Substitutions in a nanobody designed against an Arachis plant mobile domain protein

The target was an aminotransferase-like plant mobile domain-containing protein from Arachis.

Target sequence: MLNEKFRNMSEEKKTIVRDLGFGGLMHIPPLRVHHQLLRELANNFKLGENRLKTGYDSFKIRQKIIGDALGINASGDLFPQKVNYKKLSEDDKEIFRRFQGKTLKSLTDEMMDIGVGNEHDRLMFKRIFILYIQMAFFLPTTINKISPVHLTPIFDMDTITERNWGGHVLSFIIKGITDYKKEKKKAIDGYLFALMIIYFHLSKNKDKKRVERPPKPWIANWSKEQLVERMRAEIEENMSDSSTFESETQEDSEDSPRKESSKKGKK

Starting nanobody, numbered sequentially: QLQLVESGGGLVQAGGSMRLSCAASGTLFLVLLGWHRQAPGKQRELVAKILLGSTKYDDSVKGRFTISRDNTKNTVYLQMNSLKVEDTAVYYCAARRLGSGAPVYWGQGTQVTVSS

A model of the two together, with the target as the first chain:
């Protein structure tokens, strides 16, 4: 899990991760989200409008809101979505060959083992971490091997902190939901956990004044226990009671047949 | 505001099958959905409910009725098999958003009559 890997990193490596702009990800709890909830989010995401349609509100999911939720940069230029190998510089071709087809396990082992004692090793750690976080979280795929879309960010490390990571994540969420709805894949690619955090944050804080709202990144305001309880409160409590379709409004009463049947002593 | 419209009711012989539909005017995102029925001279009773992939059924219909939903059509279904005369009732679709104090929305009902 990502949280376990962060906990086991040296403080030097953690400092590098924060300087890259990914410190907010250290707050992601070691939680597996129910597949049914992720499927519900995908099924209620309106492609074309990029809206998450809920029972209370309809939320436009722009790159900025992804950034607010995860604490990643959401401004600047998007990364290329494809690689044309023949047009790469010789340096970029070497990077491509170095990493193409690497597994998540191989990258994880390399990320944890590599030293950061000189500039060459620090740059290599940065590249490996960027590939790791994309494969593990931002742009997950079913094969768990590096694909060309993972490589485009590491071709220009000088600008990596200024690039549009929120837009990159959002583009892959949209692609994953699109492929799922077109029945190209049974699994849903993309970081749908971000949509869950956005929904929980916005629904919880809908009626609060701006000064009362929790600070960014939104994920930092949620412990594992709070997320589990939020899911339980909304799902399990409503399934445990046969009378869950009663309103709490002041004048909300049982309809006439219920009142007539009260003589039978049932509630 | 969520509007619910039932369809698919009618007359059917005992042992037969019927599918009820309930079309919603909006998204079914994290909505508790249910079917209730009210037989003549009886109280309205829960028949089945569904939230996400979890379902619960009244004992009298378990194994014969199946609740399901289609989020792309904002529609919930009740498949009724092996119908009995005692299943004769007006069937109501119900919806409630999760959360304390959320309003319950009801359809106007559809009649199901099972003849022997």
């Amino acid at each position: 899990m990502l949280n376990e890997k962060f906990r086991n990193m040296s403080e030097e490596k953690k400092t590098i991760v924060r300087d890259l702009g990914f410190g907010g990800l250290m707050h992601i709890p070691p939680l597996r989200v129910h597949h049914q909830l992720l499927r519900e989010l995908a099924n209620n995401f309106k492609l074309g409008e990029n809206r998450l349609k809920t029972g209370y509100d309809s939320f436009k999911i722009r790159q900025k809101i992804i950034g607010d939720a995860l604490g990643i940069n959401a401004s600047g230029d998007l990364f290329p979505q494809k690689v044309n190998y023949k047009k790469l510089s010789e340096d970029d071709k070497e990077i491509f060959r170095r990493f193409q087809g690497k597994t998540l396990k191989s990258l994880t082992d390399e990320m944890m083992d590599i030293g950061v004692g000189n500039e060459h090793d620090r740059l290599m750690f940065k590249r490996i971490f960027i590939l790791y976080i994309q494969m593990a979280f931002f742009l997950p795929t079913t094969i768990n091997k590096i694909s060309p879309v993972h490589l485009t960010p590491i071709f220009d490390m000088d600008t990596i902190t200024e690039r549009n990571w929120g837009g990159h994540v959002l583009s892959f969420i949209i692609k994953g939901i699109t492929d799922y709805k077109k029945e190209k894949k049974k699994a849903i690619d993309g970081y749908l956990f971000a949509l869950m955090i956005i929904y929980f944050h916005l629904s919880k804080n809908k009626d609060k004044k701006r000064v009362e709202r929790p600070p960014k990144p939104w994920i930092a305001n949620w412990s594992k226990e709070q997320l589990v309880e939020r899911m339980r409160a909304e799902i399990e409590e409503n399934m445990s009671d046969s009378s869950t379709f009663e309103s709490e409004t002041q004048e909300d009463s049982e309809d006439s047949p219920r009142k007539e049947s009260s003589k039978k002593g049932k509630k | 505001q969520l509007q619910l419209v039932e369809s698919g009711g009618g007359l059917v012989q005992a042992g037969g099958s019927m599918r009820l539909s309930c079309a919603a005017s909006g998204t079914l995102f994290l909505v508790l959905l249910g079917w209730h029925r009210q037989a003549p001279g009886k109280q309205r009773e829960l028949v089945a409910k569904i939230l996400l992939g979890s379902t619960k059924y009244d004992d009298s219909v378990k194994g014969r009725f199946t609740i399901s939903r289609d989020n792309t059509k904002n529609t919930v279904y009740l498949q009724m098999n092996s119908l009995k005369v005692e299943d004769t009732a007006v069937y109501y679709c119900a919806a409630r958003r999760l959360g304390s104090g959320a309003p319950v929305y009801w359809g106007q009902g559809t009649q199901v009559t099972v003849s022997s």

All structures and binding outcomes were computed predictions, and none was tested by experiment.

The first step made K56T in CDR2 of the binder, a substitution predicted to be neutral for binding. Neither the starting design nor the variant could be placed on the target with confidence, so there were no contacts to compare. The starting design remained the incumbent.

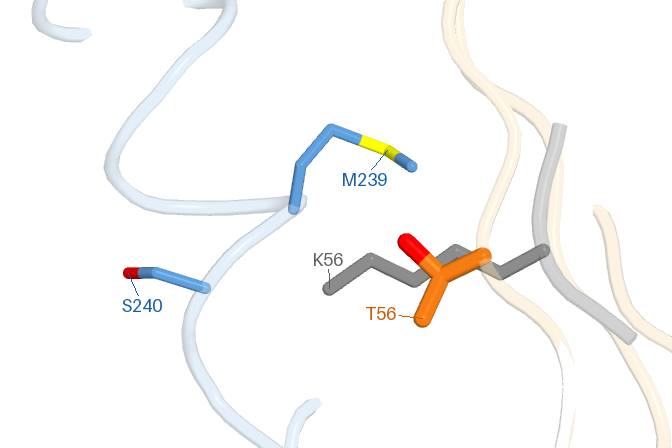
Binder substitution K56T near target Met239 and Ser240, with the old side chain in gray, the new one in orange and target residues in blue. Dashes in these pictures mark polar contacts in a single prediction; only those that persist from model to model count as bonds in the text.

The next step combined F29L in CDR1, K49I and L51K in CDR2, and R97L in CDR3. All told, this variant was predicted to bind more weakly. It also lacked a reliable pose, leaving the decline without a structural explanation, and it was discarded.

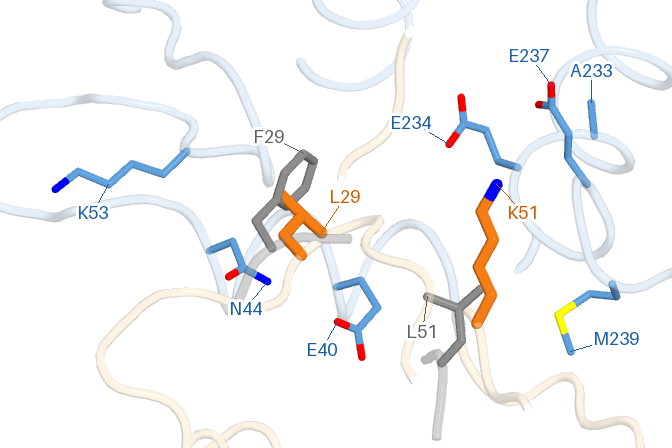
F29L and L51K, with target residues including Glu40, Asn44, Glu234 and Met239.

Under L98H, A102G and P103L, all in CDR3, interaction with the target was predicted to be favoured. A defined pose emerged, in which binder His98 lay against target Glu234, hydrogen bonded to it and made a backbone hydrogen bond to target Tyr56. Binder Gly102 formed a backbone hydrogen bond to target Ser247, while Leu103 only grazed target Thr249. Histidine can donate a hydrogen bond to a carboxylate, which a leucine side chain cannot, but its share of the gain was not isolated. All three substitutions were carried forward.

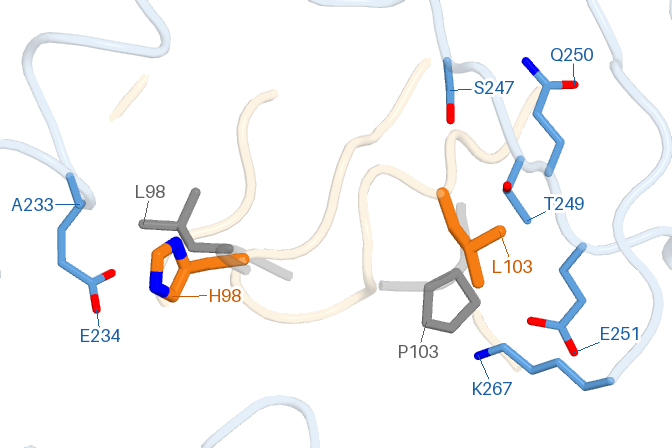
L98H and P103L, with target residues including Ala233, Glu234, Ser247 and Thr249.

With L30F and L32F in CDR1 and L52M in CDR2, the modelled interaction was severely undermined. In the incumbent, Leu30 had rested against target Leu37, Glu40 and Tyr199, Leu32 against target Thr244 and Phe245, and Leu52 against target Gln36, Glu40 and Ile235. The variant had no dependable pose. All the replacements were hydrophobic, which suggested a problem of size or shape, and none was kept.

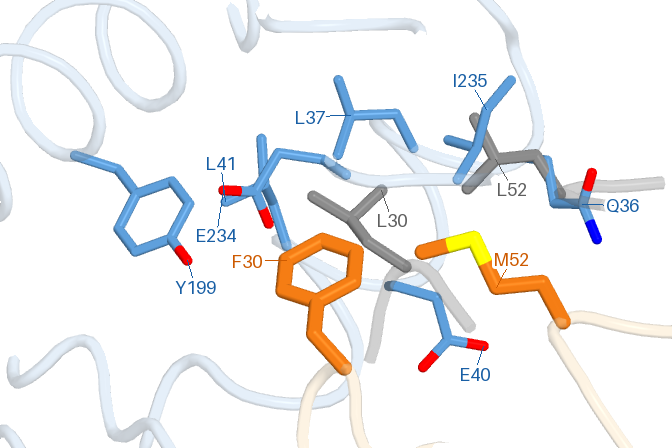
L30F and L52M, with target residues including Gln36, Leu37, Glu40 and Tyr199.

L52S alone was predicted to leave the nanobody binding far less tightly. The leucine had packed against target Gln36, Glu40 and Ile235, and with serine in its place the complex could no longer be modelled confidently. In this background the pose probably depended on packing that a small polar side chain could not supply. The incumbent was retained.

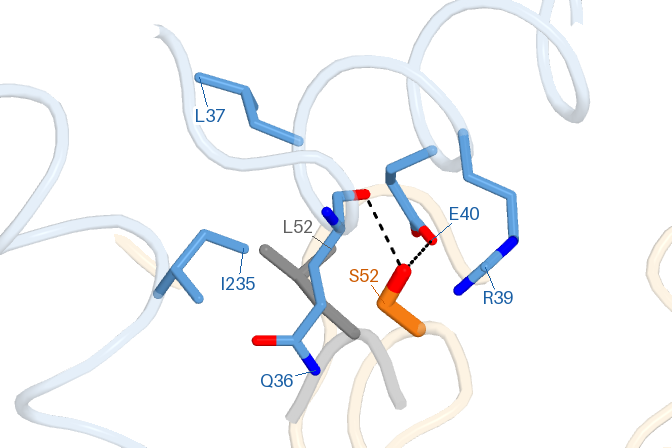
L52S beside target Gln36, Leu37, Arg39, Glu40 and Ile235.

For predicted binding, L33Y in CDR1 was neutral. Leucine and tyrosine both made only glancing contact with target Phe245, so the aromatic ring added no evident packing. Elsewhere, the hydrogen bond from binder Thr27 to target Asn44 and the backbone bond from binder His98 to target Tyr56 disappeared at little apparent cost. Leu33 was kept.

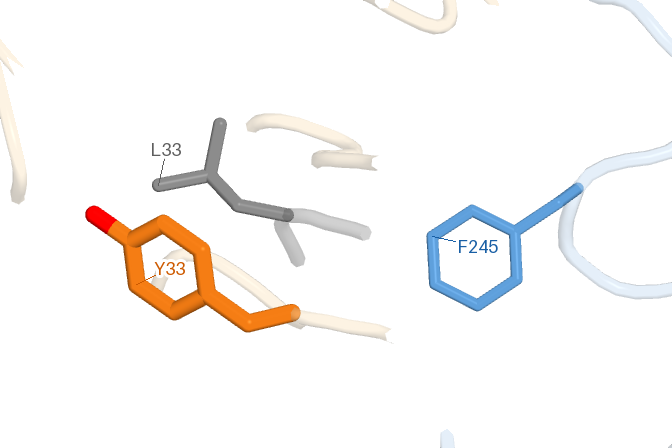
L33Y beside target Phe245.

The following step joined F29Y and L33F in CDR1 with R96H and V104I in CDR3. Overall, the variant was expected to bind much more weakly. Binder Phe29 had nestled among target Glu40, Leu41, Asn44, Thr54 and Tyr199, while Arg96 had hydrogen bonded to the backbone of target Thr244 and Val104 had leaned on target Phe245. No reliable pose survived. An extra hydroxyl in the close surroundings of position 29, or loss of the arginine's reach, could have been responsible. The set was dropped.

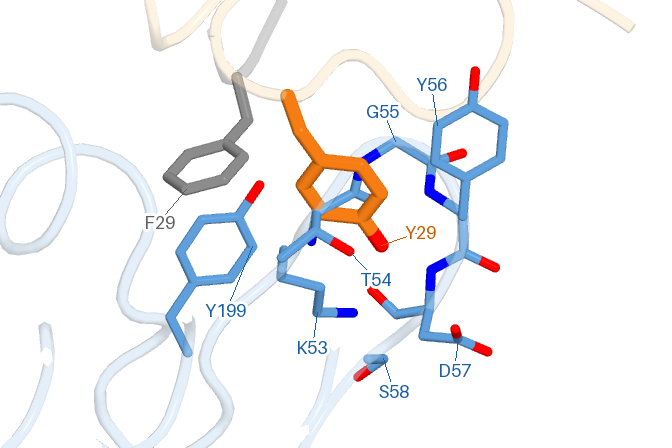
F29Y superimposed on the earlier design's pose, with target residues including Thr54, Tyr56 and Tyr199.

Under S54R in CDR2, the computed interaction was essentially unaffected. Binder Ser54 had hydrogen bonded to target Gln36 and packed against Met239, whereas arginine merely brushed target Ile235, Glu236 and Met239. Binder Trp106 gained contact with target Phe245, and binder Lys49 lost its hydrogen bond to target Thr244. These changes may have offset one another, and the incumbent stood.

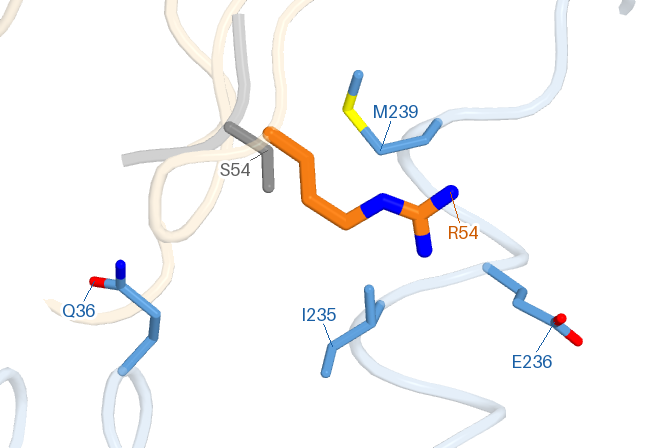
S54R beside target Gln36, Ile235, Glu236 and Met239.

Owing to F29M, L30F and L33I in CDR1, together with L51I in CDR2, the predicted interaction was greatly weakened. The substitutions altered the well-packed Phe29 and Leu30, the peripheral Leu33, and Leu51, which had covered target Ile235, Asn238 and Met239. The variant could not be placed reliably and was set aside. Phenylalanine at position 30 had again accompanied a large decline, hinting at limited room there, although it was never tried alone.

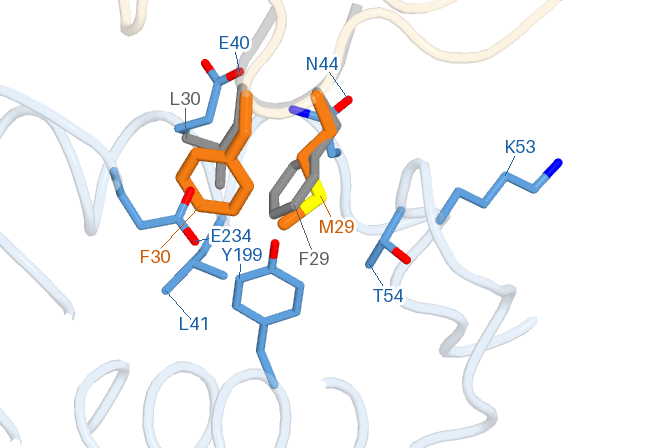
F29M and L30F, with target residues including Glu40, Leu41, Asn44 and Tyr199.

L30R, S54V and G102S, one in each CDR, were predicted to leave the nanobody binding less tightly. The pose became uncertain, so only the former contacts offered clues. Arginine brought a charge to the position where Leu30 had met target Leu37 and Tyr199, and nearby target Glu40 may have been insufficient compensation. Valine also removed the hydroxyl of a serine that had bonded to target Gln36, and position 102 lost the flexibility of glycine near target Ser247. The incumbent was unchanged.

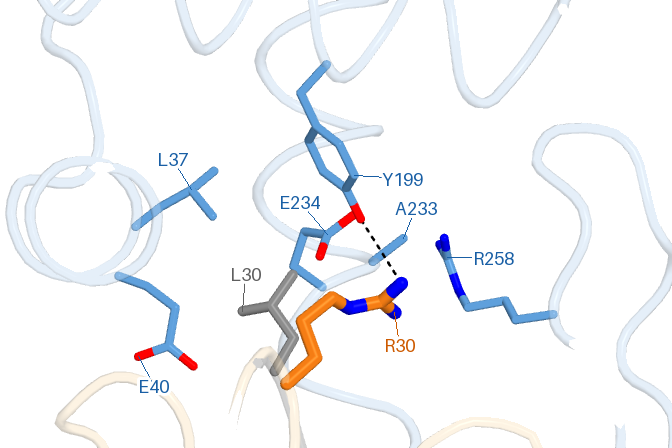
L30R, with target residues including Leu37, Glu40, Tyr199 and Glu234.

For binding to the target, S54L was predicted to be beneficial. Leucine gave up the hydrogen bond to target Gln36 but stayed against target Met239, a suitable partner for a nonpolar side chain. The pose shifted, bringing binder Arg96 and Trp106 onto target Phe245, while binder Thr27 exchanged its hydrogen bond to target Asn44 for contact with target Gly55. The gain may have come from hydrophobic packing, the repositioning or both. This variant became the incumbent.

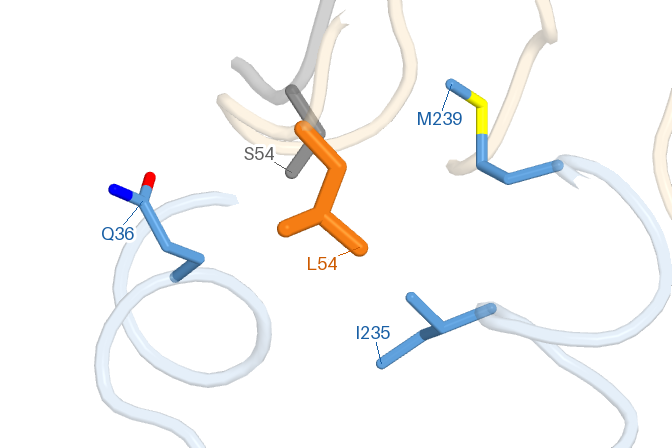
S54L beside target Gln36, Ile235 and Met239.

L54R, R96K and G102S were then made together. On balance, the variant was computed to bind more weakly. Binder Arg54 still lay against target Met239. Lys96 preserved the contact with target Phe245 but bonded to the backbone of target Thr244, where arginine had bonded to Ser243. Position 102 traded a marginal contact with target Tyr56 for one with Ser247, and binder Thr27 returned from target Gly55 to Asn44. These modest exchanges did not clearly explain the decline, and the variant was not adopted.

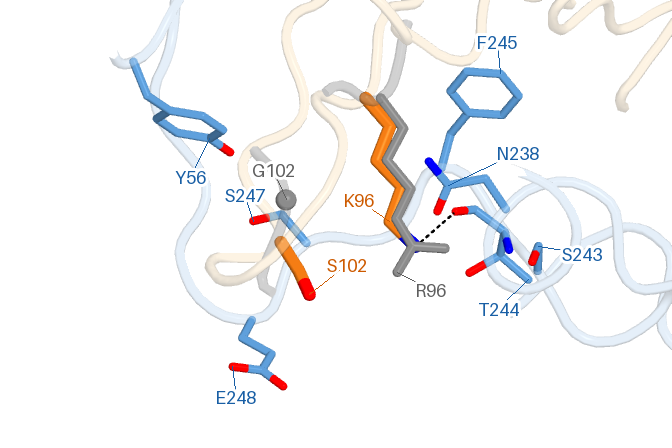
R96K and G102S, with target residues including Ser243, Thr244, Phe245 and Ser247.

Under L52S, now in the Leu54 background, the modelled interaction was disfavoured. Leucine had contacted target Gln36, Leu37, Glu40 and Ile235. In a shifted pose, serine hydrogen bonded to Glu40 and the Gln36 backbone but no longer reached Leu37 or Ile235. Binder Lys49, Leu54 and Val104 gained packing, while framework Asn71 left target Asn43. The new bonds apparently did not repay the lost nonpolar contact, and the incumbent stayed.

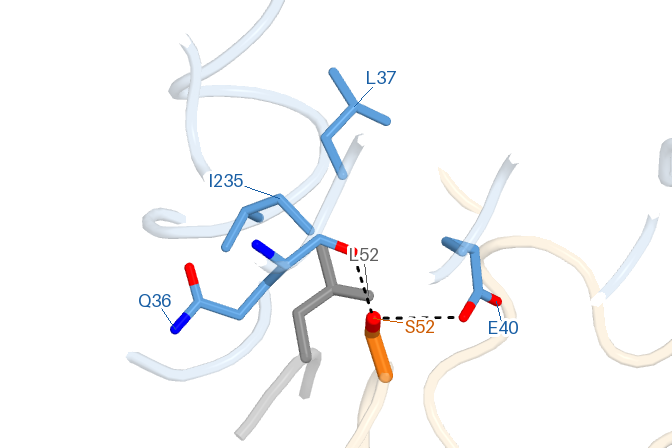
L52S beside target Gln36, Leu37, Glu40 and Ile235.

Another step introduced G34L in CDR1, L52S and G53D in CDR2, and G99Q in CDR3. With these, the predicted interaction was reinforced. Binder Gly53 had scarcely reached target Gln36, whereas Asp53 hydrogen bonded to target His35 and Gln36 and formed a salt bridge with Arg39. Binder Ser52 bonded to the Gln36 backbone and packed against Gln36 and Glu40. Gln99, replacing a glycine with no stable contact, lay against target Tyr56 and hydrogen bonded to target Tyr199. Leu34 made no lasting contact.

The pose also moved. Binder Leu32, His36 and Ala94 left target Phe245, Leu32 settled on target Asn238 and Met239, and Leu30 gained a backbone hydrogen bond to Asn238. Because L52S alone had twice been unfavourable, the polar contacts of Asp53 and Gln99 plausibly compensated for it or made serine a better fit, but no single substitution could be credited. All four were carried forward.

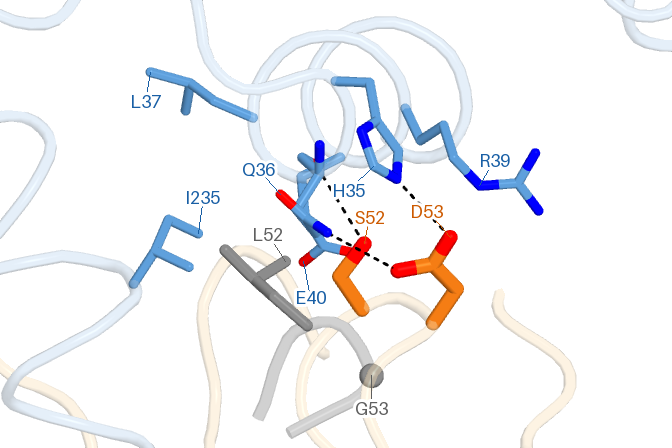
L52S and G53D, with target residues including His35, Gln36, Arg39 and Glu40.

L54S, R96K and Q99L were expected to leave the nanobody binding far less tightly. Binder Arg96 had hydrogen bonded to target Asn238 and to the backbones of Asn238 and Asp241, but lysine, lacking the branched guanidinium group, found no steady partner. Leu99 stayed against target Tyr56 without the bond to Tyr199, and Ser54 bonded to target Gln36 but left Met239. As the pose shifted, binder Leu51 and Ser52 gained hydrogen bonds, Leu30 and Asp53 lost theirs to target Asn238 and Gln36 respectively, and His98 left target Glu234. Several losses probably contributed, and the incumbent was retained.

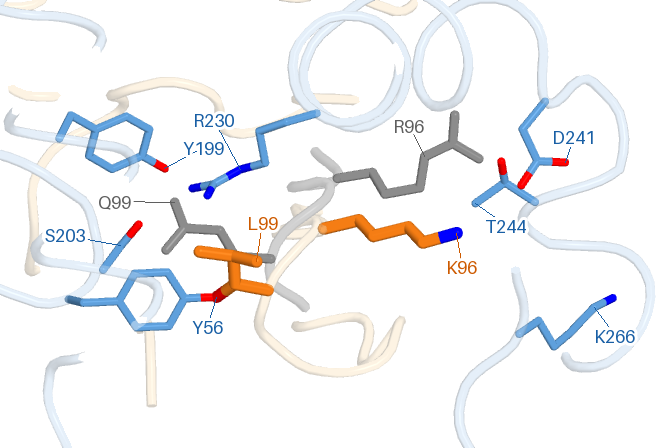
R96K and Q99L, with target residues including Tyr56, Tyr199, Asp241 and Thr244.

For predicted binding, F29Q was strongly detrimental. The binder's phenyl ring had packed among target Glu40, Leu41, Asn44, Thr54 and Tyr199, and glutamine yielded no trustworthy pose. This isolated substitution suggested that the site needed a broad nonpolar surface that a flexible amide could not offer. Phe29 was kept.

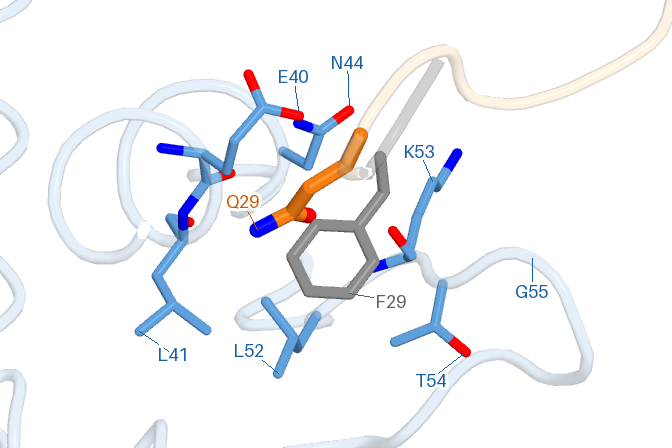
F29Q superimposed on the earlier design's pose, with target residues including Glu40, Leu41, Asn44 and Thr54.

The best design overall carried G34L, L52S, G53D, S54L, L98H, G99Q, A102G and P103L. It was predicted to bind far better than the starting nanobody, with moderate confidence in the modelled interface.

Final sequence: QLQLVESGGGLVQAGGSMRLSCAASGTLFLVLLLWHRQAPGKQRELVAKILSDLTKYDDSVKGRFTISRDNTKNTVYLQMNSLKVEDTAVYYCAARRHQSGGLVYWGQGTQVTVSS

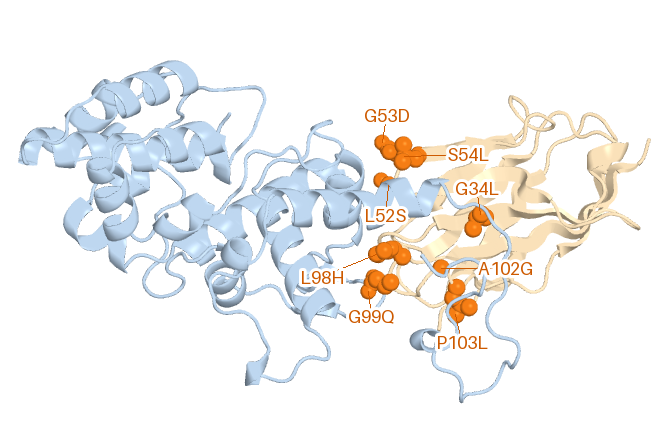
The final complex, with the target in pale blue, the binder in pale orange and side chains that differ from the start as orange spheres.

The predictions favoured a binder that combined hydrophobic packing and polar contacts across the target's helical stretches at His35 to Asn44 and Ala233 to Ser240. In CDR1 they favoured Phe29, the most directly supported anchor, and Leu30, both against target Glu40 and Tyr199. Leucines at binder positions 32, 51 and 54 gathered around target Met239, with Leu54 beneficial on its own. The favoured polar residues, tested only in combinations, were an acidic Asp53 facing target Arg39, Arg96 donating hydrogen bonds to target Asn238 and Asp241, His98 beside target Glu234, and Gln99 reaching target Tyr199. The predictions argued against glutamine at binder position 29, and against serine at 52 without its accompanying substitutions. Less directly, they also discouraged bulkier or charged residues at position 30 and replacement of Arg96 by lysine or histidine.